# Case Study: A Nanobody Against a DUF3499 Family Protein

The target was a DUF3499 family protein from Actinomycetota, and the binder was a nanobody, with each chain numbered sequentially from its first residue.

Target sequence: MAPNCYRCGKTASAWMAIDYQNRRVWLWDINITAPHEVLSALCRHHADHLAPPIKWTLFDRRNVTEMFQSDKESGAA

Starting nanobody sequence: QVQLVETGGGLVQAGGSLRLSCAASGNISSILVDGWFRQAPGKQRELVAAIATSGRTSYADSVKGRFTISRDNTKGSVYLQMNSLKPEDTAVYYCAAWRVTESGTLSVYWGRGTQVTVSS

Structure prediction before any mutation:
Amino acid sequence: MAPNCYRCGKTASAWMAIDYQNRRVWLWDINITAPHEVLSALCRHHADHLAPPIKWTLFDRRNVTEMFQSDKESGAA
Amino acid sequence: QVQLVETGGGLVQAGGSLRLSCAASGNISSILVDGWFRQAPGKQRELVAAIATSGRTSYADSVKGRFTISRDNTKGSVYLQMNSLKPEDTAVYYCAAWRVTESGTLSVYWGRGTQVTVSS
């Protein structure tokens, strides 16, 4: 079951994490299962419009894939 | 990389208590969420409790009010206090950690598991 966006309740497409020590915000595509109540999930809209706090860095790792090596089976994608 | 080792499992009578510990080694500052999962024979692995570095927690309905997850942020140790144990709590309990790897990937690491057996 796909998680819901913590901001609006729509289907999420991204995991978000906040690294306070290094002032970083991370985004990833949802490609692993995680406890959504404690790791924030965002829909595409809220992930696309995420604005980190001033002097923080956003690392948007969505759509980061290896070329064909991450898909051993061409028909599986 | 992070390595996780569970301790504290064992045999206990129904109504009793156990405290599970999960010791993390390696780069514990990269851990975002710690969790406890369990798997009974013939069943799927299920979330028992999770805690984020922010302190937010989540519990399976079947354990709410009986189990408490906590974390020592300086040691990177995670605990599961299990009270009022029932035979249906019998399972292998696994510690898990979600972290950001050095390459920037979100990954999960699992411990080997510790057996908890609750006798009636």
């Amino acid at each position: 079951m796909a998680p819901n966006c913590y901001r609006c309740g729509k289907t999420a497409s991204a995991w978000m994490a906040i690294d306070y020590q290094n002032r970083r915000v991370w985004l990833w595509d949802i490609n692993i299962t995680a406890p959504h109540e404690v790791l924030s999930a965002l829909c595409r809209h809220h992930a696309d419009h995420l604005a980190p706090p001033i002097k923080w860095t956003l690392f948007d790792r969505r759509n980061v894939t290896e070329m064909f090596q991450s898909d051993k089976e061409s028909g599986a994608a | 990389q992070v390595q996780l080792v569970e301790t504290g499992g064992g045999l206990v009578q129904a109504g009793g208590s156990l405290r599970l510990s999960c010791a993390a080694s390696g780069n514990i500052s990269s851990i975002l969420v710690d969790g406890w999962f369990r798997q009974a024979p013939g069943k799927q692995r299920e979330l028992v409790a999770a805690i984020a570095t922010s302190g937010r927690t989540s519990y399976a309905d079947s354990v709410k009010g009986r189990f408490t997850i906590s974390r020592d942020n300086t040691k990177g140790s995670v605990y599961l206090q299990m009270n009022s144990l029932k035979p249906e709590d019998t399972a292998v309990y696994y510690c898990a950690a979600w972290r950001v790897t050095e390459s920037g990937t979100l990954s999960v690491y699992w411990g080997r598991g510790t057996q908890v057996t609750v006798s009636s």

The structures and the outcomes below were all computed, not measured, and real binding may differ.

## A52M/L106F

Carrying A52M/L106F, the complex was predicted to be far less stable than the reference, here the starting nanobody. Ala52, in CDR2, had touched the target's Val38. Leu106, in CDR3, had rested against the target's Trp15, Trp28 and Ile32. Both mutations enlarged a nonpolar side chain, and the model no longer placed the binder reliably. Added bulk may have been hard to fit, but the pair cannot show at which position. The starting nanobody remained the reference.

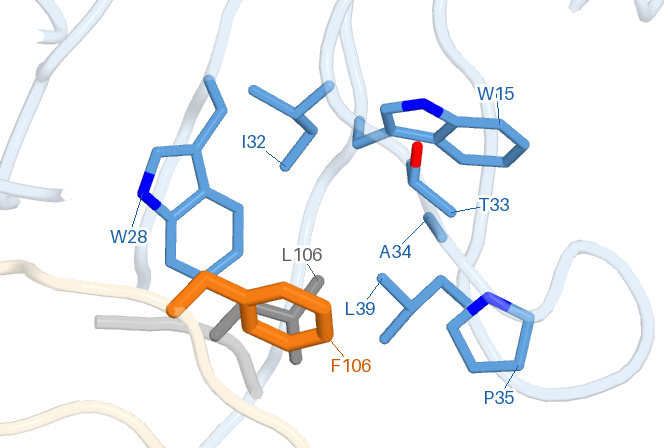
Close-up of L106F, with the old side chain in gray, the new one in orange and the target's residues, including Trp15, Trp28 and Ile32, in blue. Dashes in these pictures mark polar contacts in a single prediction; a bond that most other predictions lack is treated as absent in the text.

## L32I/L106M

Relative to the reference, L32I/L106M was predicted to make the nanobody a far poorer binder of the target. Leu32, in CDR1, had covered the target's Ala17 and Trp28, while Leu106 had the CDR3 contacts described above. Both replacements were nonpolar and close to leucine in size, yet no dependable binding arrangement emerged. Hydrophobicity alone therefore did not seem sufficient, though the contacts do not reveal which mutation did the damage. The reference was unchanged.

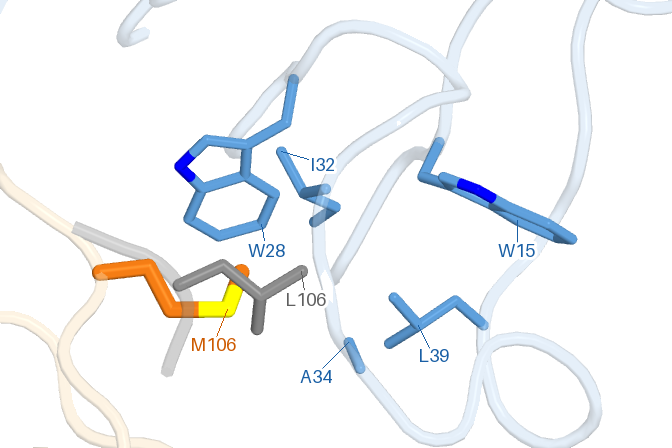
Close-up of L106M beside the target's Trp15, Trp28 and Ile32.

## V33I

For V33I, the predicted change in binding was an increase, and a plain one. Val33, in CDR1, lay against the target's Pro35, Val38 and Leu39, and Ile33 kept all three contacts. Isoleucine's extra carbon probably filled this nonpolar site somewhat better. The pose also shifted. Leu32 exchanged Ala17 for Asp19 and Trp26 while keeping Trp28, and the Thr53 side chain gained a hydrogen bond to the backbone of the target's Ile18. Contacts from Leu47 to Pro35 and from Val100 to Trp28 were lost. The V33I nanobody became the new reference.

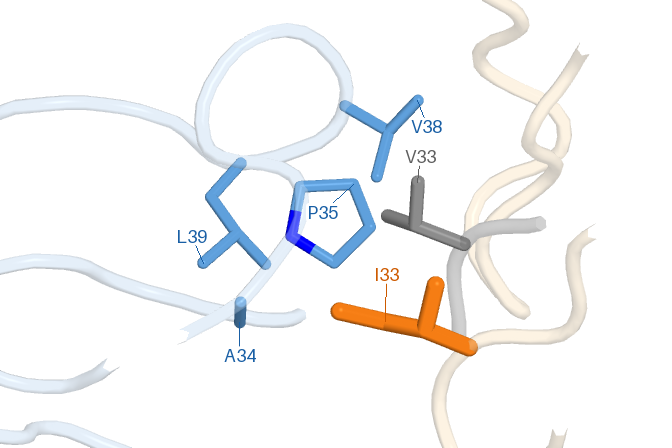
Close-up of V33I against the target's Pro35, Val38 and Leu39.

## R56L/T57D

Binding-wise, the R56L/T57D candidate was predicted to be essentially unchanged. In the reference, the side chain of Arg56, in CDR2, made hydrogen bonds to the backbone of the target's Glu37 and Leu39 and to Ser40, and it also lay against Val38. Leu56 kept only the Val38 contact. Its neighbor at position 57 merely grazed Val38 before and after. Ala50 gained contact with Val38, while Ser58 lost a hydrogen bond to Glu37. The hydrogen bonds of Arg56 thus appeared dispensable in this pairing, perhaps because nonpolar contact compensated. The V33I nanobody stayed the reference.

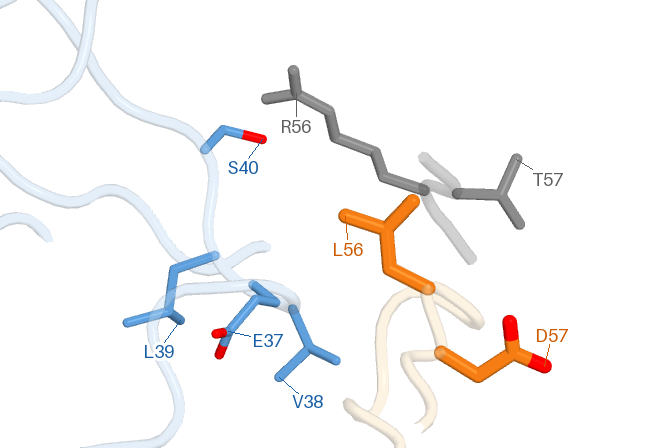
Close-up of R56L/T57D near the target's Glu37, Val38, Leu39 and Ser40.

## L32S/R56N

The L32S/R56N candidate was predicted to bind the target far less avidly than the reference. Leu32 had covered the target's Asp19, Trp26 and Trp28, and Arg56 had the hydrogen bonds and Val38 contact just described. Both new side chains were small and polar, and the predicted complex lost any trustworthy arrangement. A likely contributor was the loss of nonpolar surface facing the two tryptophans, but position 56 changed at the same time. The candidate was set aside.

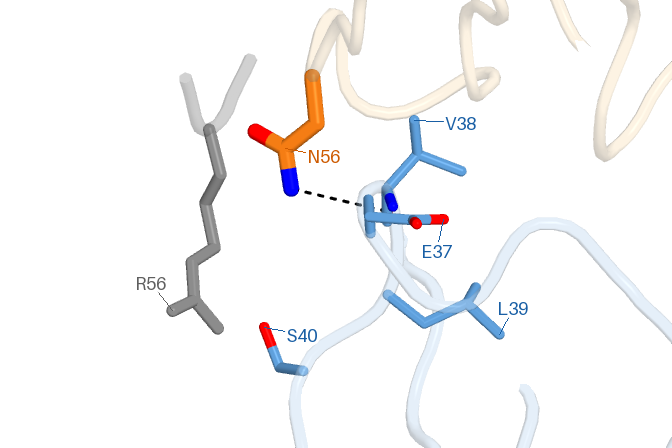
Close-up of R56N near the target's Glu37, Val38, Leu39 and Ser40.

## R56L/S58R

The calculations indicated that R56L/S58R strongly disfavored complex formation with the target. Ser58, in CDR2, had lain against the target's Glu37 and formed a hydrogen bond with it. Arginine might have been expected to pair with that acidic residue, but no reliable pose was obtained. Since R56L had been neutral alongside T57D, the large, charged Arg58 is the more suspect change, although this pair does not isolate it. The reference kept both Arg56 and Ser58.

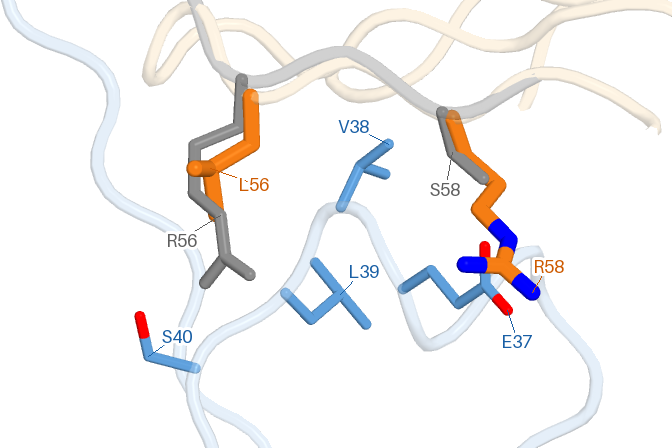
Close-up of R56L/S58R, with the candidate laid onto the earlier design's pose, near the target's Glu37, Val38, Leu39 and Ser40.

## A52V/S103Q

Carrying A52V/S103Q, the complex was predicted to be far less stable than the reference. Val52 still touched the target's Val38, as Ala52 had. In CDR3, Ser103 had brushed Arg61 and Glu66, whereas Gln103 brushed only Arg61. The larger differences lay elsewhere: the pose moved, the backbone-to-backbone hydrogen bond between Ser54 and the target's Ile18 disappeared, and Ser58 lost its hydrogen bond to Glu37. Those losses may account for the decline, but not for which mutation caused it. The V33I nanobody remained in place.

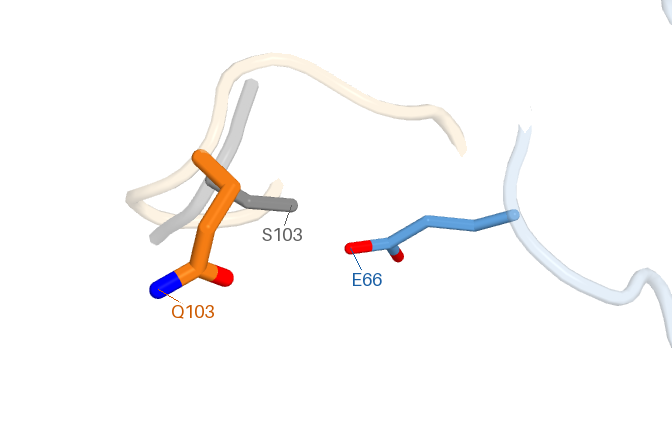
Close-up of S103Q near the target's Glu66, with the old binder laid onto the new pose.

## S58Y/L106F

Relative to the reference, S58Y/L106F was predicted to make the nanobody a poorer binder of the target. Tyr58 still lay against the target's Glu37 but lacked the hydrogen bond made by Ser58. Phe106 kept Trp28 and added Ile32 and Ala34, and the backbone of Glu102 gained a hydrogen bond to Arg61. Ala50, however, lost Pro35. The added aromatic contacts evidently did not offset the costs, and the contact list does not say which mutation was responsible. Neither was carried forward.

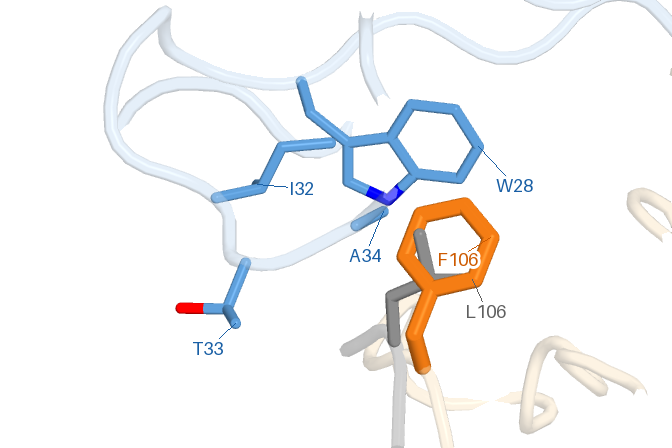
Close-up of L106F beside the target's Trp28, Ile32 and Ala34.

## I33L/T105D

For I33L/T105D, the predicted change in binding was a large decrease. Ile33 had occupied the nonpolar site formed by the target's Pro35, Val38 and Leu39. Thr105, in CDR3, had no steady target contact. With both changed, no credible placement was found. Leucine is as nonpolar as isoleucine but branches differently, so shape may have mattered at position 33; the new negative charge at position 105 is an equally open explanation. Ile33 and Thr105 were retained.

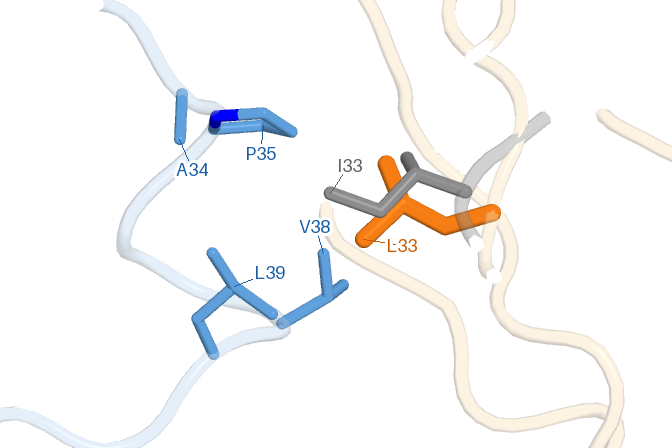
Close-up of I33L near the target's Pro35, Val38 and Leu39.

## S58I/S103Y

Binding-wise, the S58I/S103Y candidate was predicted to be impaired. Ile58 kept contact with the target's Glu37 and added Val38, but it could not reproduce the hydrogen bond of Ser58 to Glu37. Tyr103 grazed Arg61 and Glu66, as Ser103 had, and also Gln69. Losing a polar interaction beside an acidic residue is a plausible cost, though the tyrosine may have contributed. The reference still carried serine at both positions.

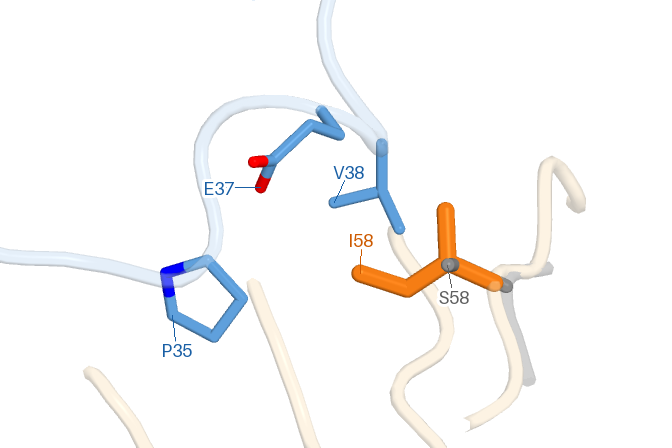
Close-up of S58I near the target's Pro35, Glu37 and Val38.

## R56L/V100P

The R56L/V100P candidate was predicted to bind the target far more avidly than the reference. Leu56 again gave up the hydrogen bonds of Arg56 and kept contact with the target's Val38. In CDR3, Pro100 stayed against Trp26, as Val100 had. The pose shifted, Ala50 gained Val38, and the backbone hydrogen bond from Gly104 to Trp28 was lost. The contacts do not explain so large a gain. Proline's restricted backbone may have steadied the loop, but the two mutations were not separated. Both joined V33I in the new reference.

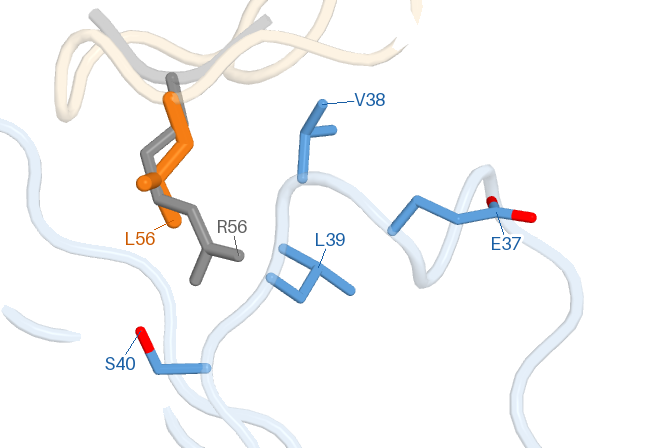
Close-up of R56L near the target's Glu37, Val38, Leu39 and Ser40.

## L32M/S58G

The calculations indicated that L32M/S58G strongly disfavored complex formation with the target. Met32 retained the contacts of Leu32 with the target's Asp19, Trp26 and Trp28. Gly58, having no side chain beyond hydrogen, only skimmed Glu37 and Val38, where Ser58 had lain firmly against Glu37. Thr53 also lost its hydrogen bond to the backbone of Ile18 and its contact with Asp19, while Ser54 gained Tyr20. These CDR2 losses fit the decline, but the effect of methionine remains unresolved. The reference did not change.

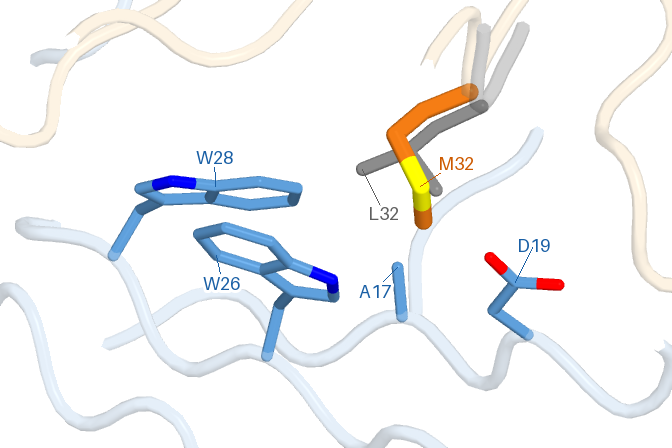
Close-up of L32M near the target's Asp19, Trp26 and Trp28.

## S103I

Carrying S103I, the complex was predicted to be about as stable as the reference. Ser103 had touched the target's Phe68 in the current pose; Ile103 only grazed Val64. Exchanging a small polar residue for a larger nonpolar one therefore made little predicted difference, which suggests that this CDR3 position contributed little. Ser103 was kept.

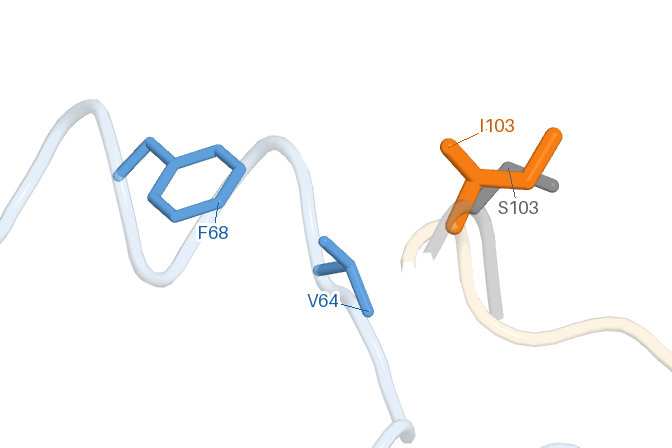
Close-up of S103I near the target's Val64 and Phe68.

## T53K

Relative to the reference, T53K was predicted to make the nanobody a poorer binder of the target. The side chain of Thr53, in CDR2, had formed a hydrogen bond to the backbone of the target's Ile18 and lain against Asp19. Lys53 kept the Asp19 contact and added a salt bridge with it, but lost the hydrogen bond. The new charge pairing apparently did not repay that loss. As a single mutation, this isolated the effect to position 53, and threonine stayed.

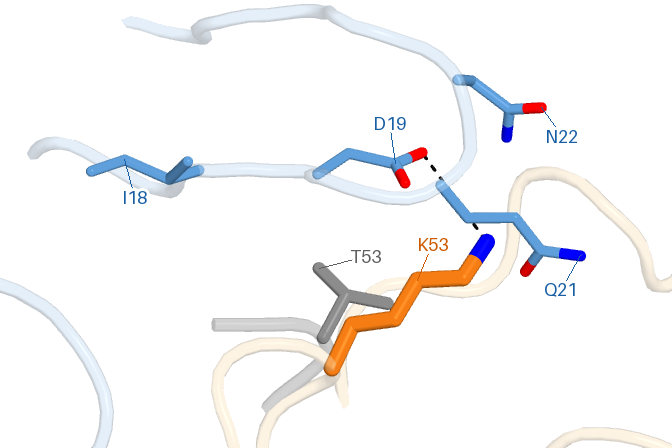
Close-up of T53K near the target's Ile18, Asp19, Gln21 and Asn22.

## T53I/T101P

For T53I/T101P, the predicted change in binding was a large decrease. Ile53 could not make the side-chain hydrogen bond of Thr53, and in a different overall pose it lay against the target's Tyr6 instead of Asp19. In CDR3, Thr101 had brushed Arg61, whereas Pro101 brushed Arg7. The loss of the polar group at position 53 may have helped displace the binder, but the proline could also have done so. Both threonines were retained.

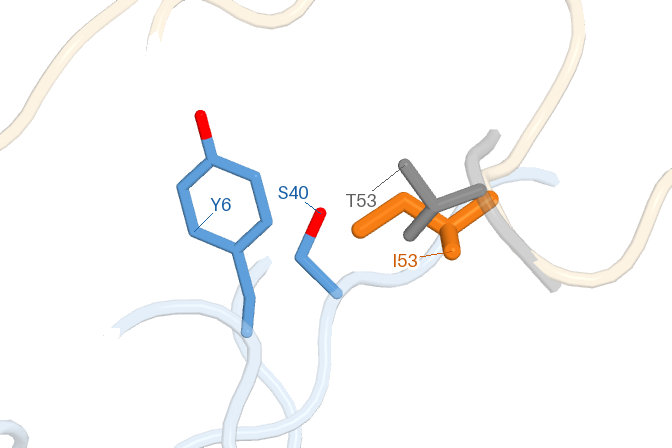
Close-up of T53I near the target's Tyr6 and Ser40, with the old binder laid onto the new pose.

## S29D/G104N

Binding-wise, the S29D/G104N candidate was predicted to be improved, by a plain margin. In CDR1, the binder's Asp29 kept the backbone hydrogen bond to the target's Asn22 that Ser29 had made. The larger change was in CDR3. Gly104 had only skimmed the target, whereas the side chain of Asn104 formed hydrogen bonds to the target's Asp29, to both its side chain and backbone, and to Asn31. Asn104 also touched Arg61 and shared a backbone-to-backbone hydrogen bond with Val64. The backbone of Thr101 gained a hydrogen bond to Arg61. The polar side chain at position 104 probably helped, though S29D was not tested apart from it. Both mutations entered the reference.

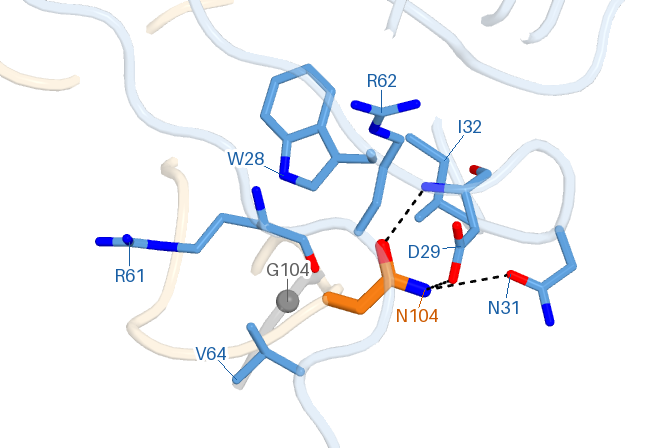
Close-up of G104N near the target's Asp29, Asn31, Arg61 and Val64.

## T105N

The T105N candidate was predicted to bind the target about as well as the reference. Thr105, in CDR3, had grazed the target's Trp28; Asn105 grazed Trp28 and Ile32. Ala50 also gained contact with Pro35. Such light contact at position 105 probably left little for a modest polar substitution to alter. The threonine was kept.

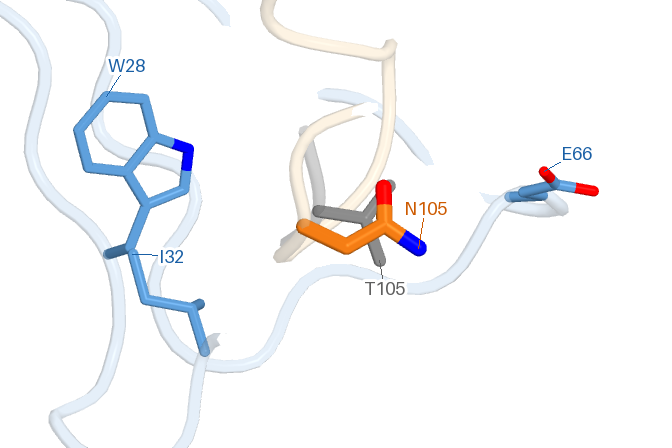
Close-up of T105N near the target's Trp28, Ile32 and Glu66.

## I33E

The calculations indicated that I33E strongly disfavored complex formation with the target. Ile33 had lain against the target's Pro35, Val38 and Leu39. Glu33 instead formed a salt bridge with Arg7, in a different pose. A negative charge is poorly suited to a nonpolar site, which probably explains why the original arrangement was abandoned. Here the mutation stood alone, so the predicted loss belongs to position 33. The reference retained isoleucine.

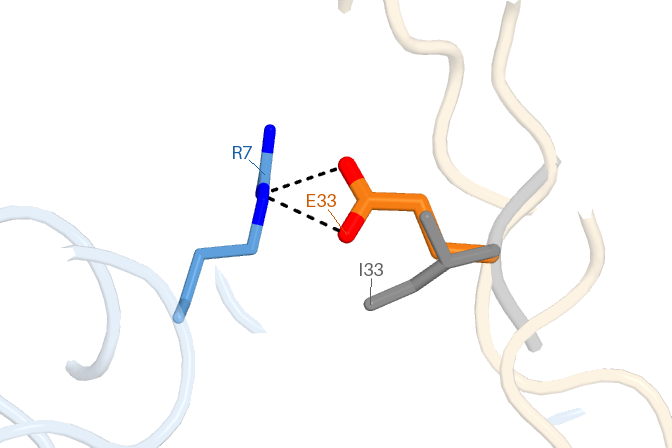
Close-up of I33E near the target's Arg7, with the old binder laid onto the new pose.

## S54V/L106Y

Carrying S54V/L106Y, the complex was predicted to be far less stable than the reference. Ser54, in CDR2, had shared a backbone-to-backbone hydrogen bond with the target's Ile18, and Leu106 had lain against Trp28 and Ile32. No dependable pose survived the two changes. Tyrosine brought both bulk and a polar group to a nonpolar contact, a plausible difficulty, but valine at position 54 was not tested separately. The reference stood.

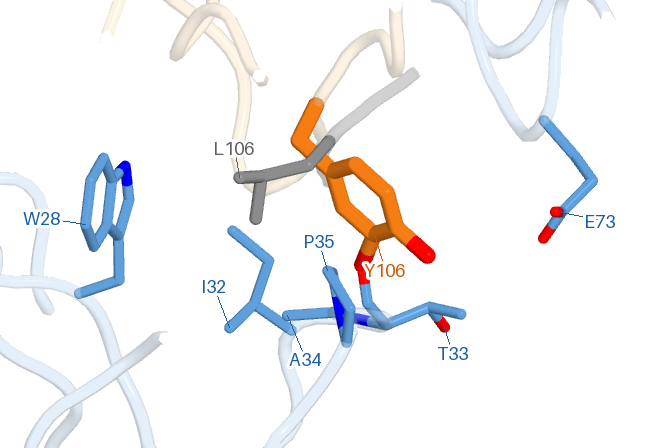
Close-up of L106Y near the target's Trp28, Ile32 and Ala34.

## The Best Design

The best design carried S29D/V33I/R56L/V100P/G104N and was predicted to bind far better than the starting nanobody.

Final nanobody sequence: QVQLVETGGGLVQAGGSLRLSCAASGNIDSILIDGWFRQAPGKQRELVAAIATSGLTSYADSVKGRFTISRDNTKGSVYLQMNSLKPEDTAVYYCAAWRPTESNTLSVYWGRGTQVTVSS

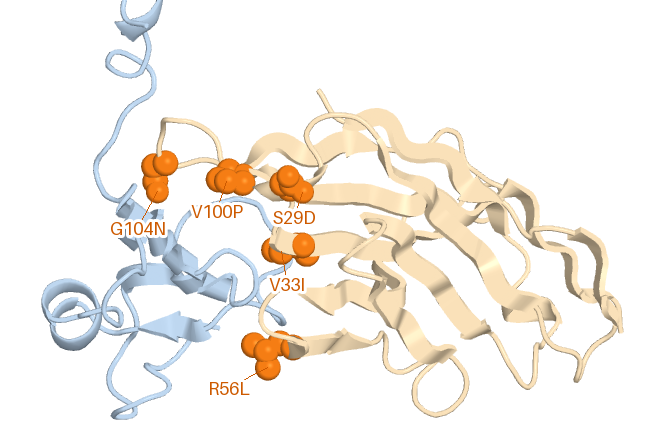
The whole final complex, with the target in pale blue, the binder in pale orange and the side chains that differ from the start as orange spheres.

## What This Target Favors in a Binder

The predictions favored a nonpolar core flanked by selective polar contacts. Ile33 suited the target's Pro35, Val38 and Leu39: isoleucine improved on valine, while glutamate was strongly disfavored. Leucine also failed there, but only alongside T105D. Leu32 and Leu106 faced the target's tryptophans. Every replacement tried at either position lost, always in a pair, so retaining leucine is the cautious choice rather than a proven requirement.

In CDR2, the predictions favored Thr53, whose side chain reached the backbone of Ile18; lysine's salt bridge was not an adequate substitute. Ser58 beside Glu37 also merited keeping, since arginine, tyrosine, isoleucine and glycine all appeared in losing pairs. Ala52 was best left small, with the same reservation. Leu56 was acceptable against Val38, but its success depended on its partners.

In CDR3, Pro100 against Trp26 and Asn104 near the target's Asp29, Asn31 and Val64 belonged to favored combinations, although neither was isolated. Positions 103 and 105 tolerated single mutations to isoleucine and asparagine, respectively, and seem poor places to seek large gains. Above all, the predictions advised against placing charge in the nonpolar site at position 33, and against assuming that more contacts, or a new salt bridge, will mean stronger binding.